A lysine on a loop of the target, an HMA domain-containing protein from Microvirga, offers a binder both a positive charge and a long hydrocarbon stem. The binder here is an antibody Fv, with its heavy chain (HC) and light chain (LC) each numbered sequentially. All structures and binding effects are a model's estimates, not measurements.

Target sequence: MYSLHIPKMSCGGCLGTVTRAIAAVDPQARVEGDLERRIVRVETSASEATLLAALKECGYPAAPLHPAVN

Starting design: VH: EVQLVQSGAEVKKPGESLRISCKGSGYTFTDYYIEWVRQMPGKGLEWMGDIYPDSSLTTYSPSFQGHVTISADKSISTAYLQWSSLKASDTAMYYCARLGGGGDKYFAYWGQGTLVTVSS VL: DIVMTQTPLSLPVTPGEPASISCKSSQSLYDSYRGKNGLTWYLQKPGQSPQLLIYWASNRASGVPDRFSGSGSGTDFTLKISRVEAEDVGVYYCQNTYDGPVTFGQGTKLEIK

At the start, that lysine, target Lys8, forms a salt bridge with HC Asp50 and lies against HC Tyr33. The LC covers the target's neighbouring stretch from Ser10 to Gly13.

## Glutamate at LC 100

Does LC Gly100Glu improve predicted recognition of the target? No, recognition worsens sharply. The glycine in CDR-L3 only grazes target Tyr60, yet with glutamate no reliable pose emerges. There may be little room for a side chain.

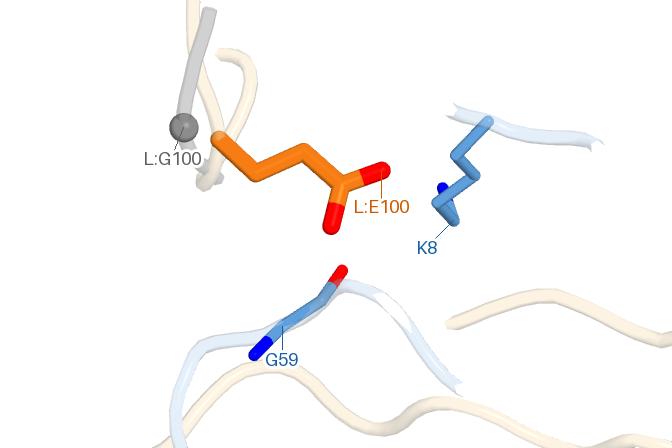
LC Gly100Glu overlaid on the earlier pose near target Lys8 and Gly59, with the old side chain gray, the new one orange and target residues blue. In every panel, a dashed line is a polar contact in that particular model; a bond that most other predictions lack is treated as absent in the text.

## Valine at HC 57

How does HC Leu57Val affect modelled recognition? It suffers greatly. This CDR-H2 leucine rests on target Pro7, Pro61, Ala62 and Ala63, and the variant cannot be placed with confidence. Valine is probably too short for this nonpolar patch.

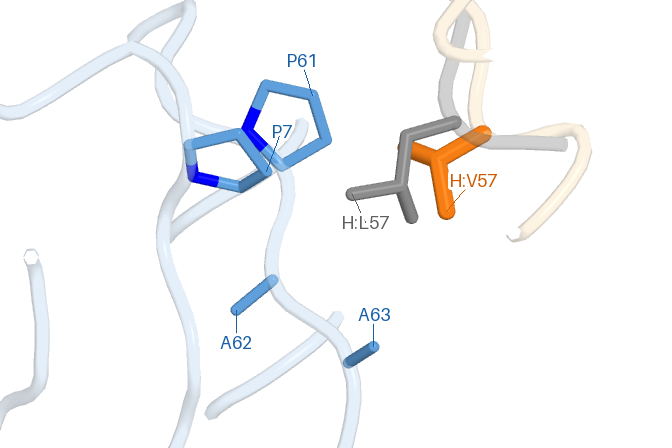
HC Leu57Val overlaid on the earlier pose, with target Pro7, Pro61, Ala62 and Ala63.

## Serine at LC 34

Would you expect LC Arg34Ser to destabilise the complex? No, predicted stability stays about the same. The CDR-L1 arginine hydrogen-bonds to the backbone of target Ser10, while serine makes no lasting contact, so that bond appears dispensable. Arginine is retained.

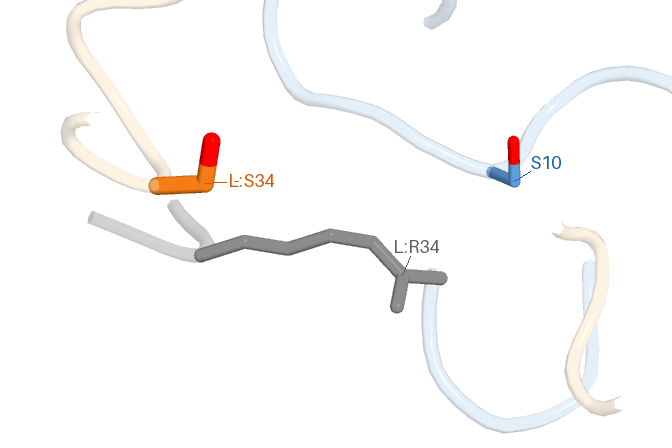
LC Arg34Ser beside target Ser10.

## Valine at LC 100

With LC Gly100Val, is predicted binding increased, decreased or unchanged? Greatly decreased. Replacing the glycine beside target Tyr60 again leaves no dependable pose. Valine is uncharged, which points to bulk or backbone flexibility as the problem.

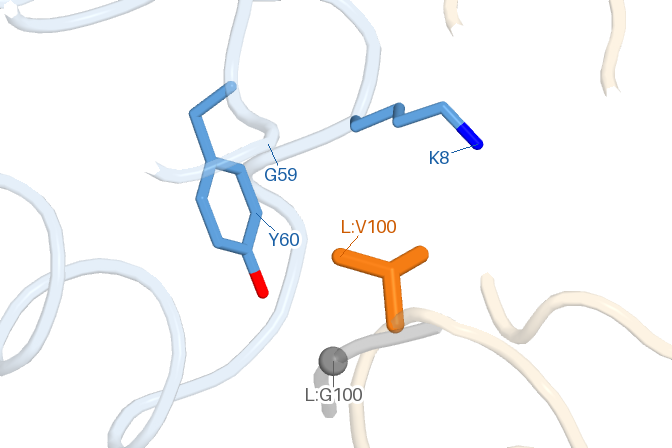
LC Gly100Val overlaid on the earlier pose, with target Lys8, Gly59 and Tyr60.

## Tryptophan at HC 50

How does HC Asp50Trp alter the computed interaction? It is severely diminished. Aspartate in CDR-H2 pairs with target Lys8, and with tryptophan the pose becomes uncertain. The large neutral ring cannot form that salt bridge and may crowd the lysine.

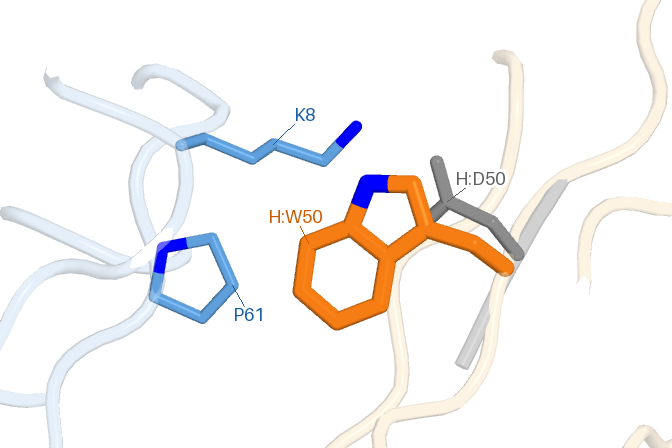
HC Asp50Trp overlaid on the earlier pose, with target Lys8 and Pro61.

## Asparagine at HC 102

Does HC Gly102Asn tend to improve or spoil predicted binding? It improves it, and this candidate becomes the running best. The CDR-H3 glycine has no stable contact, and asparagine just brushes target Arg38. Elsewhere, HC Lys105 gains a hydrogen bond to target Tyr60 and LC Tyr98 settles against target Gly13, so the benefit may be indirect.

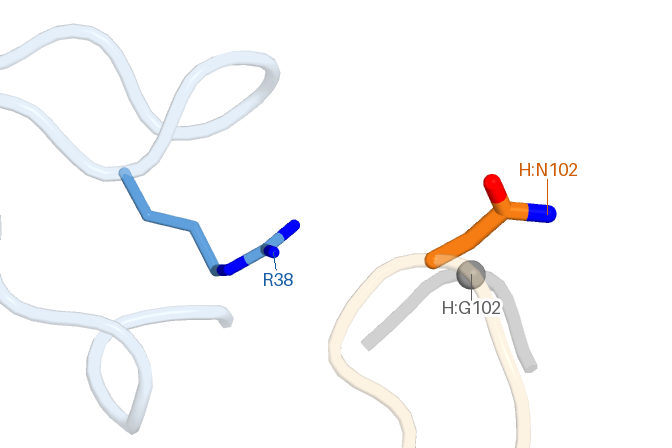
HC Gly102Asn beside target Arg38.

## Tryptophan at LC 98

Does LC Tyr98Trp give better modelled recognition? No, it is far worse. Both rings lie against target Cys11 and Gly13, but only the CDR-L3 tyrosine hydrogen-bonds to the Gly13 backbone. Aromatic packing alone seems insufficient.

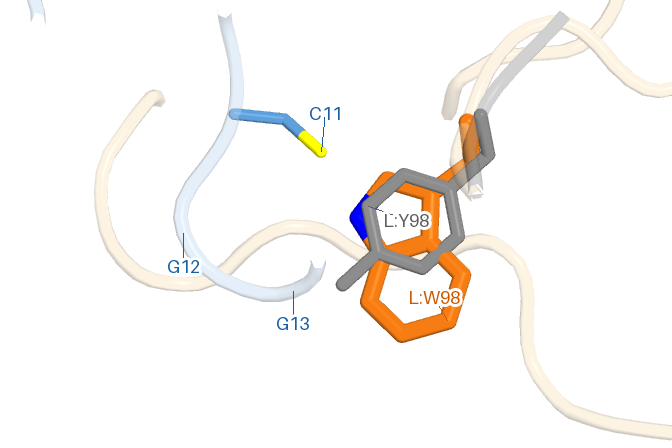
LC Tyr98Trp with target Cys11, Gly12 and Gly13.

## Methionine at LC 100

What does LC Gly100Met do to predicted recognition? Recognition suffers badly. Glycine's light touch on target Tyr60 gives way to an unresolved pose, suggesting that even a flexible side chain is hard to accommodate.

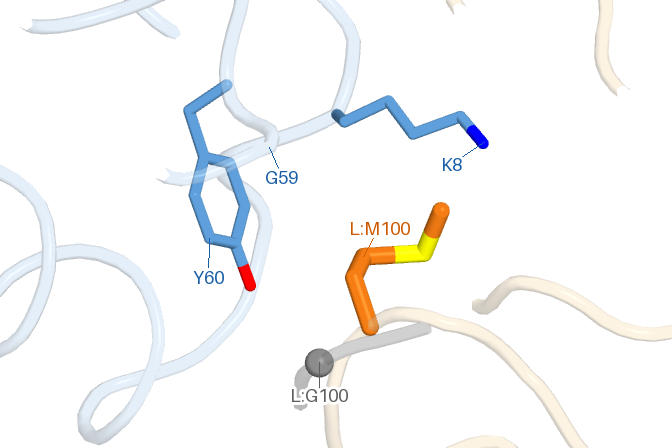
LC Gly100Met overlaid on the earlier pose, with target Lys8, Gly59 and Tyr60.

## Histidine at HC 105

Would HC Lys105His be expected to destabilise the complex? Yes, it is likely destabilised. Histidine keeps this CDR-H3 position's hydrogen bond to the target Lys8 backbone, but trades the one to target Tyr60 for one to Ser10. A salt bridge between HC Glu35 and target Lys8 also disappears. Histidine may lack lysine's reach.

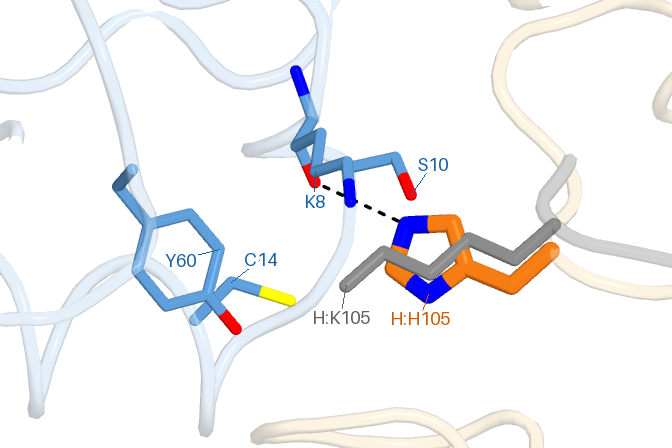
HC Lys105His with target Lys8, Ser10, Cys14 and Tyr60.

## Valine at LC 34

Does computed binding rise, fall or hold with LC Arg34Val? It falls steeply. The bond to the target Ser10 backbone goes, as does HC Glu35's salt bridge to target Lys8. Serine gives up the Ser10 bond without penalty, so valine's branched, nonpolar shape may be unsettling the loop.

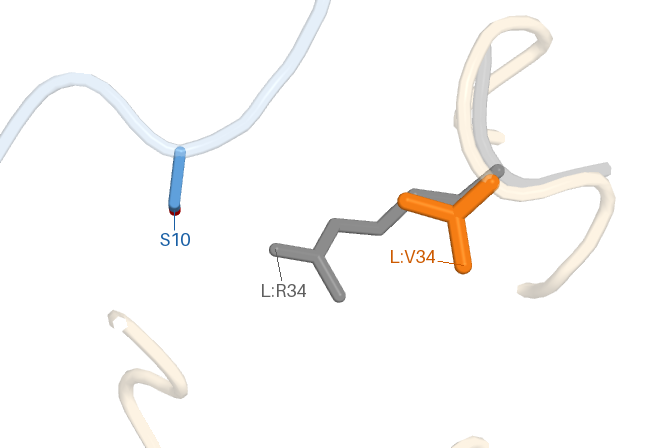
LC Arg34Val beside target Ser10.

## Glutamate at LC 102

How does LC Val102Glu change the predicted interaction? It is enhanced, giving a new running best. The CDR-L3 valine has no consistent contact, whereas glutamate forms a salt bridge with target Lys8. The lysine evidently welcomes an acid from the LC alongside HC Asp50.

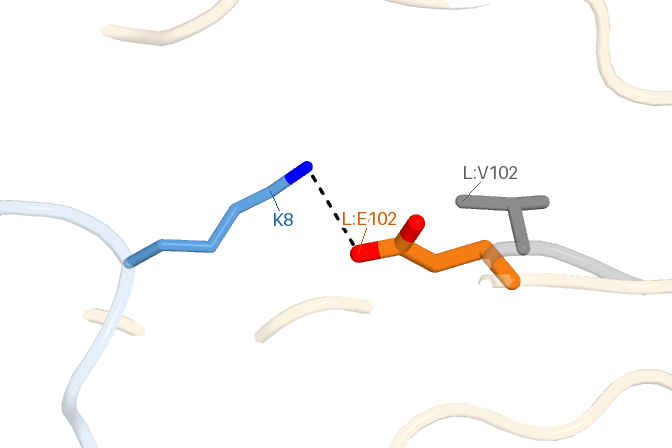
LC Val102Glu beside target Lys8.

## LC 100 on the current background

With LC Glu102 in place, does LC Gly100Met help or harm modelled binding? It harms it. Where glycine skims target Tyr60, methionine now packs against target Lys8 and Tyr60 and forms a backbone hydrogen bond to Tyr60. HC Leu99 gains contact with target Lys8, but HC Lys105 switches from target Tyr60 to Ser10, and LC Tyr98 and Asp99 stop packing on target Gly13. Making room for methionine apparently costs more than it returns.

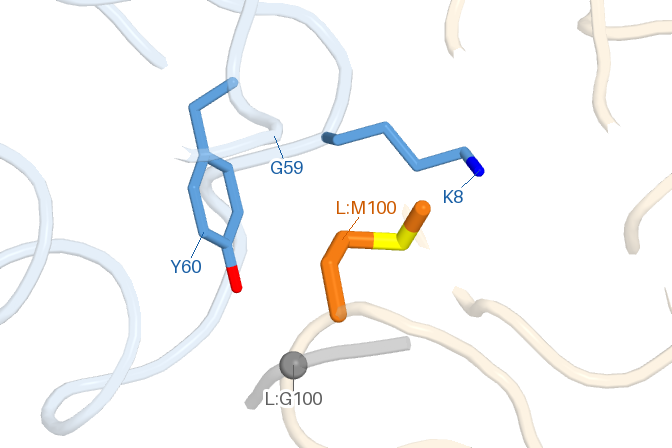
LC Gly100Met with target Lys8, Gly59 and Tyr60.

## HC 105 on the current background

Does HC Lys105His now improve predicted recognition? No, it worsens markedly. Histidine again bonds to target Ser10 and the Lys8 backbone, but loses lysine's packing on Lys8 and its bond to Tyr60. LC Asp99 also slips off target Gly13. The long, flexible side chain seems the better fit.

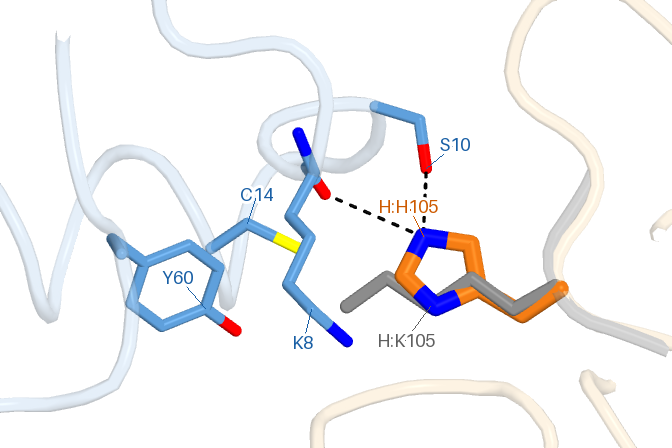
HC Lys105His with target Lys8, Ser10, Cys14 and Tyr60.

## HC 57 on the current background

How does computed recognition respond to HC Leu57Val here? It suffers heavily. Leucine covers target Pro7, Pro61 and Ala62, and valine once more yields no trustworthy pose. Gains elsewhere apparently cannot offset the shorter side chain.

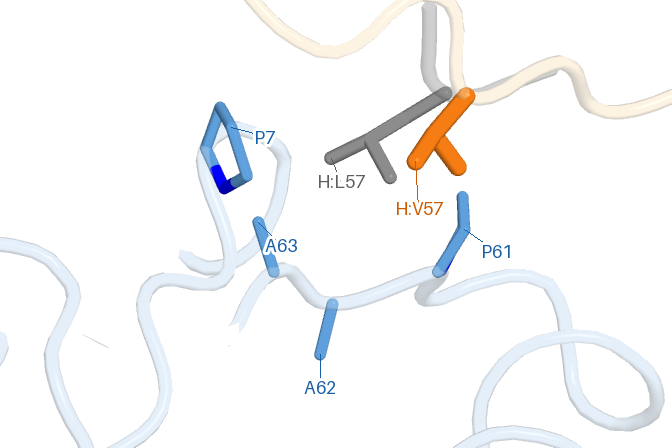
HC Leu57Val overlaid on the earlier pose, with target Pro7, Pro61, Ala62 and Ala63.

## Aspartate at HC 56

Would you expect HC Ser56Asp to destabilise the complex? No, stability likely stays much the same. Neither residue at this CDR-H2 position holds a contact with the target, so the added charge seems to have no partner. Serine stays.

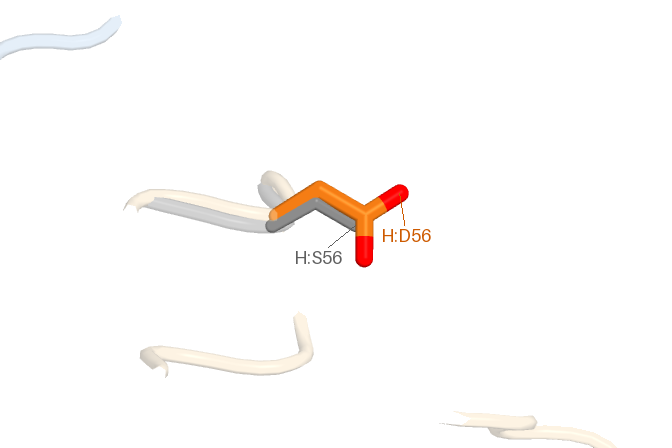
HC Ser56Asp, with no target residue close enough to draw.

## Lysine at HC 50

Is predicted binding stronger, weaker or unchanged with HC Asp50Lys? Much weaker. The acid paired with target Lys8 becomes a like charge, and no convincing pose remains. As with tryptophan, losing the salt bridge is a likely cause, here perhaps compounded by repulsion.

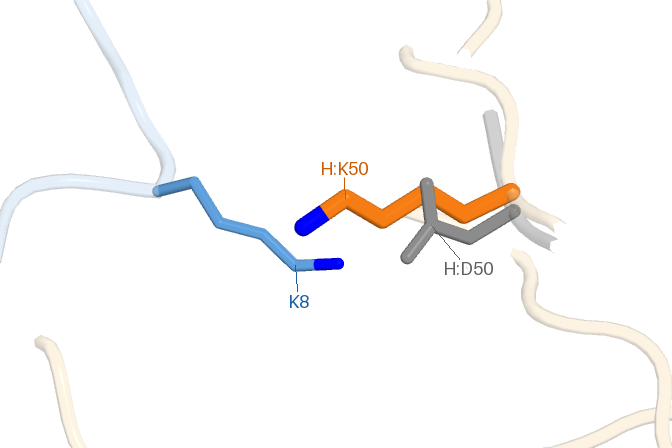
HC Asp50Lys overlaid on the earlier pose beside target Lys8.

## Asparagine at HC 99

What does HC Leu99Asn do to the modelled interaction? It enhances it, and the candidate becomes the running best. Neither CDR-H3 residue steadily touches the target, although HC Thr59 now packs against target Lys8. The contacts do not clearly explain the gain.

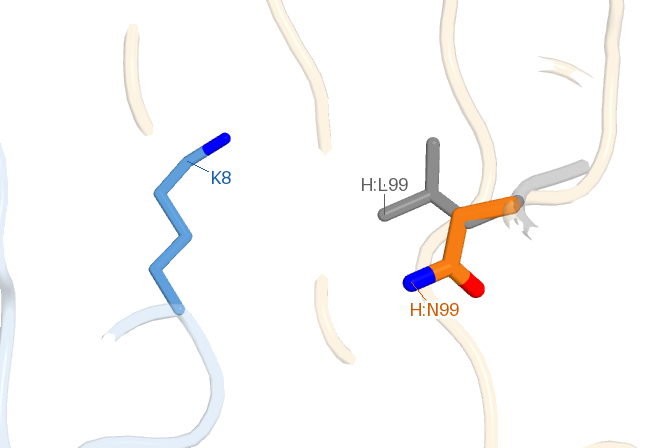
HC Leu99Asn near target Lys8.

## Lysine at HC 52

Does HC Tyr52Lys tend to improve or spoil predicted binding? It spoils it badly. The CDR-H2 tyrosine lies against target His5 and Pro7, while lysine finds no stable partner. HC Thr59, Asn102 and Lys105 pick up contacts with target Gly59, Arg38 and Lys8 respectively, but HC Lys105 loses target Tyr60. These shifts seem a poor substitute for the ring's flat surface.

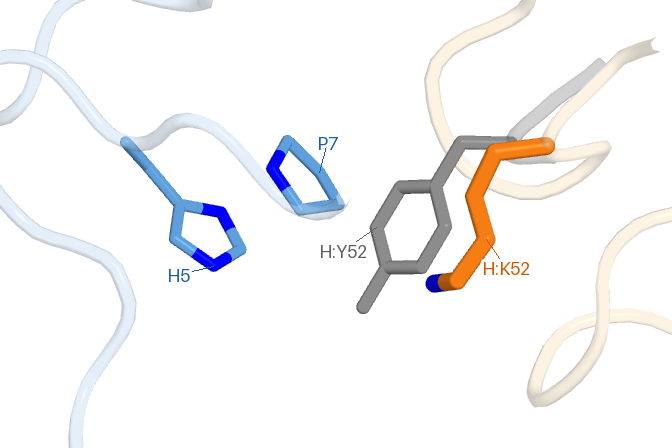
HC Tyr52Lys with target His5 and Pro7.

## The overall best

The best design carries HC Leu99Asn/Gly102Asn and LC Val102Glu. It has a confidently modelled interface and is predicted to bind far better than the start.

Final design: VH: EVQLVQSGAEVKKPGESLRISCKGSGYTFTDYYIEWVRQMPGKGLEWMGDIYPDSSLTTYSPSFQGHVTISADKSISTAYLQWSSLKASDTAMYYCARNGGNGDKYFAYWGQGTLVTVSS VL: DIVMTQTPLSLPVTPGEPASISCKSSQSLYDSYRGKNGLTWYLQKPGQSPQLLIYWASNRASGVPDRFSGSGSGTDFTLKISRVEAEDVGVYYCQNTYDGPETFGQGTKLEIK

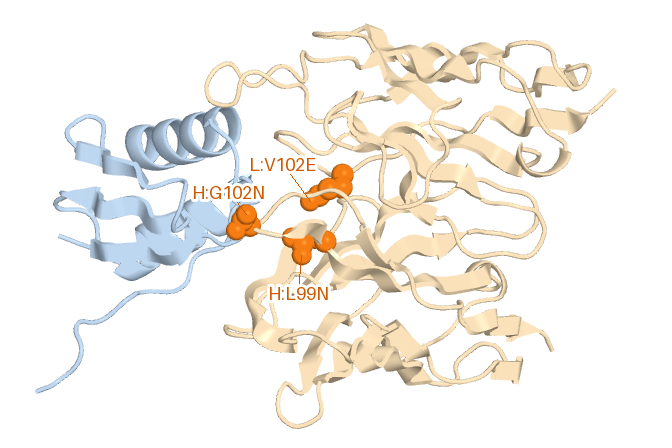
The whole final complex, with the target pale blue, the binder pale orange and the side chains that differ from the start as orange spheres.

## What the target wants

The predictions favor acids around target Lys8, at HC 50 and LC 102, with HC Tyr33, Thr59 and Lys105 packed against it. On the target's nonpolar patch, they favor leucine at HC 57 over Pro7, Pro61 and Ala62, and an aromatic ring at HC 52 against His5 and Pro7.

They also favor well-placed hydrogen bonds, from LC Tyr98 to the target Gly13 backbone and from HC Lys105 to target Tyr60. LC Asp31 and Asp99 add bonds to the target's Gly12 backbone and to Thr17 and Tyr60 respectively, though neither is varied here. Asparagine suits HC 99 and 102, probably indirectly.

The changes to avoid are adding a side chain at LC 100, removing the acid at HC 50, shortening HC Leu57, and placing lysine at HC 52, histidine at HC 105, tryptophan at LC 98 or valine at LC 34. Serine at LC 34 and aspartate at HC 56 are tolerated without predicted gain.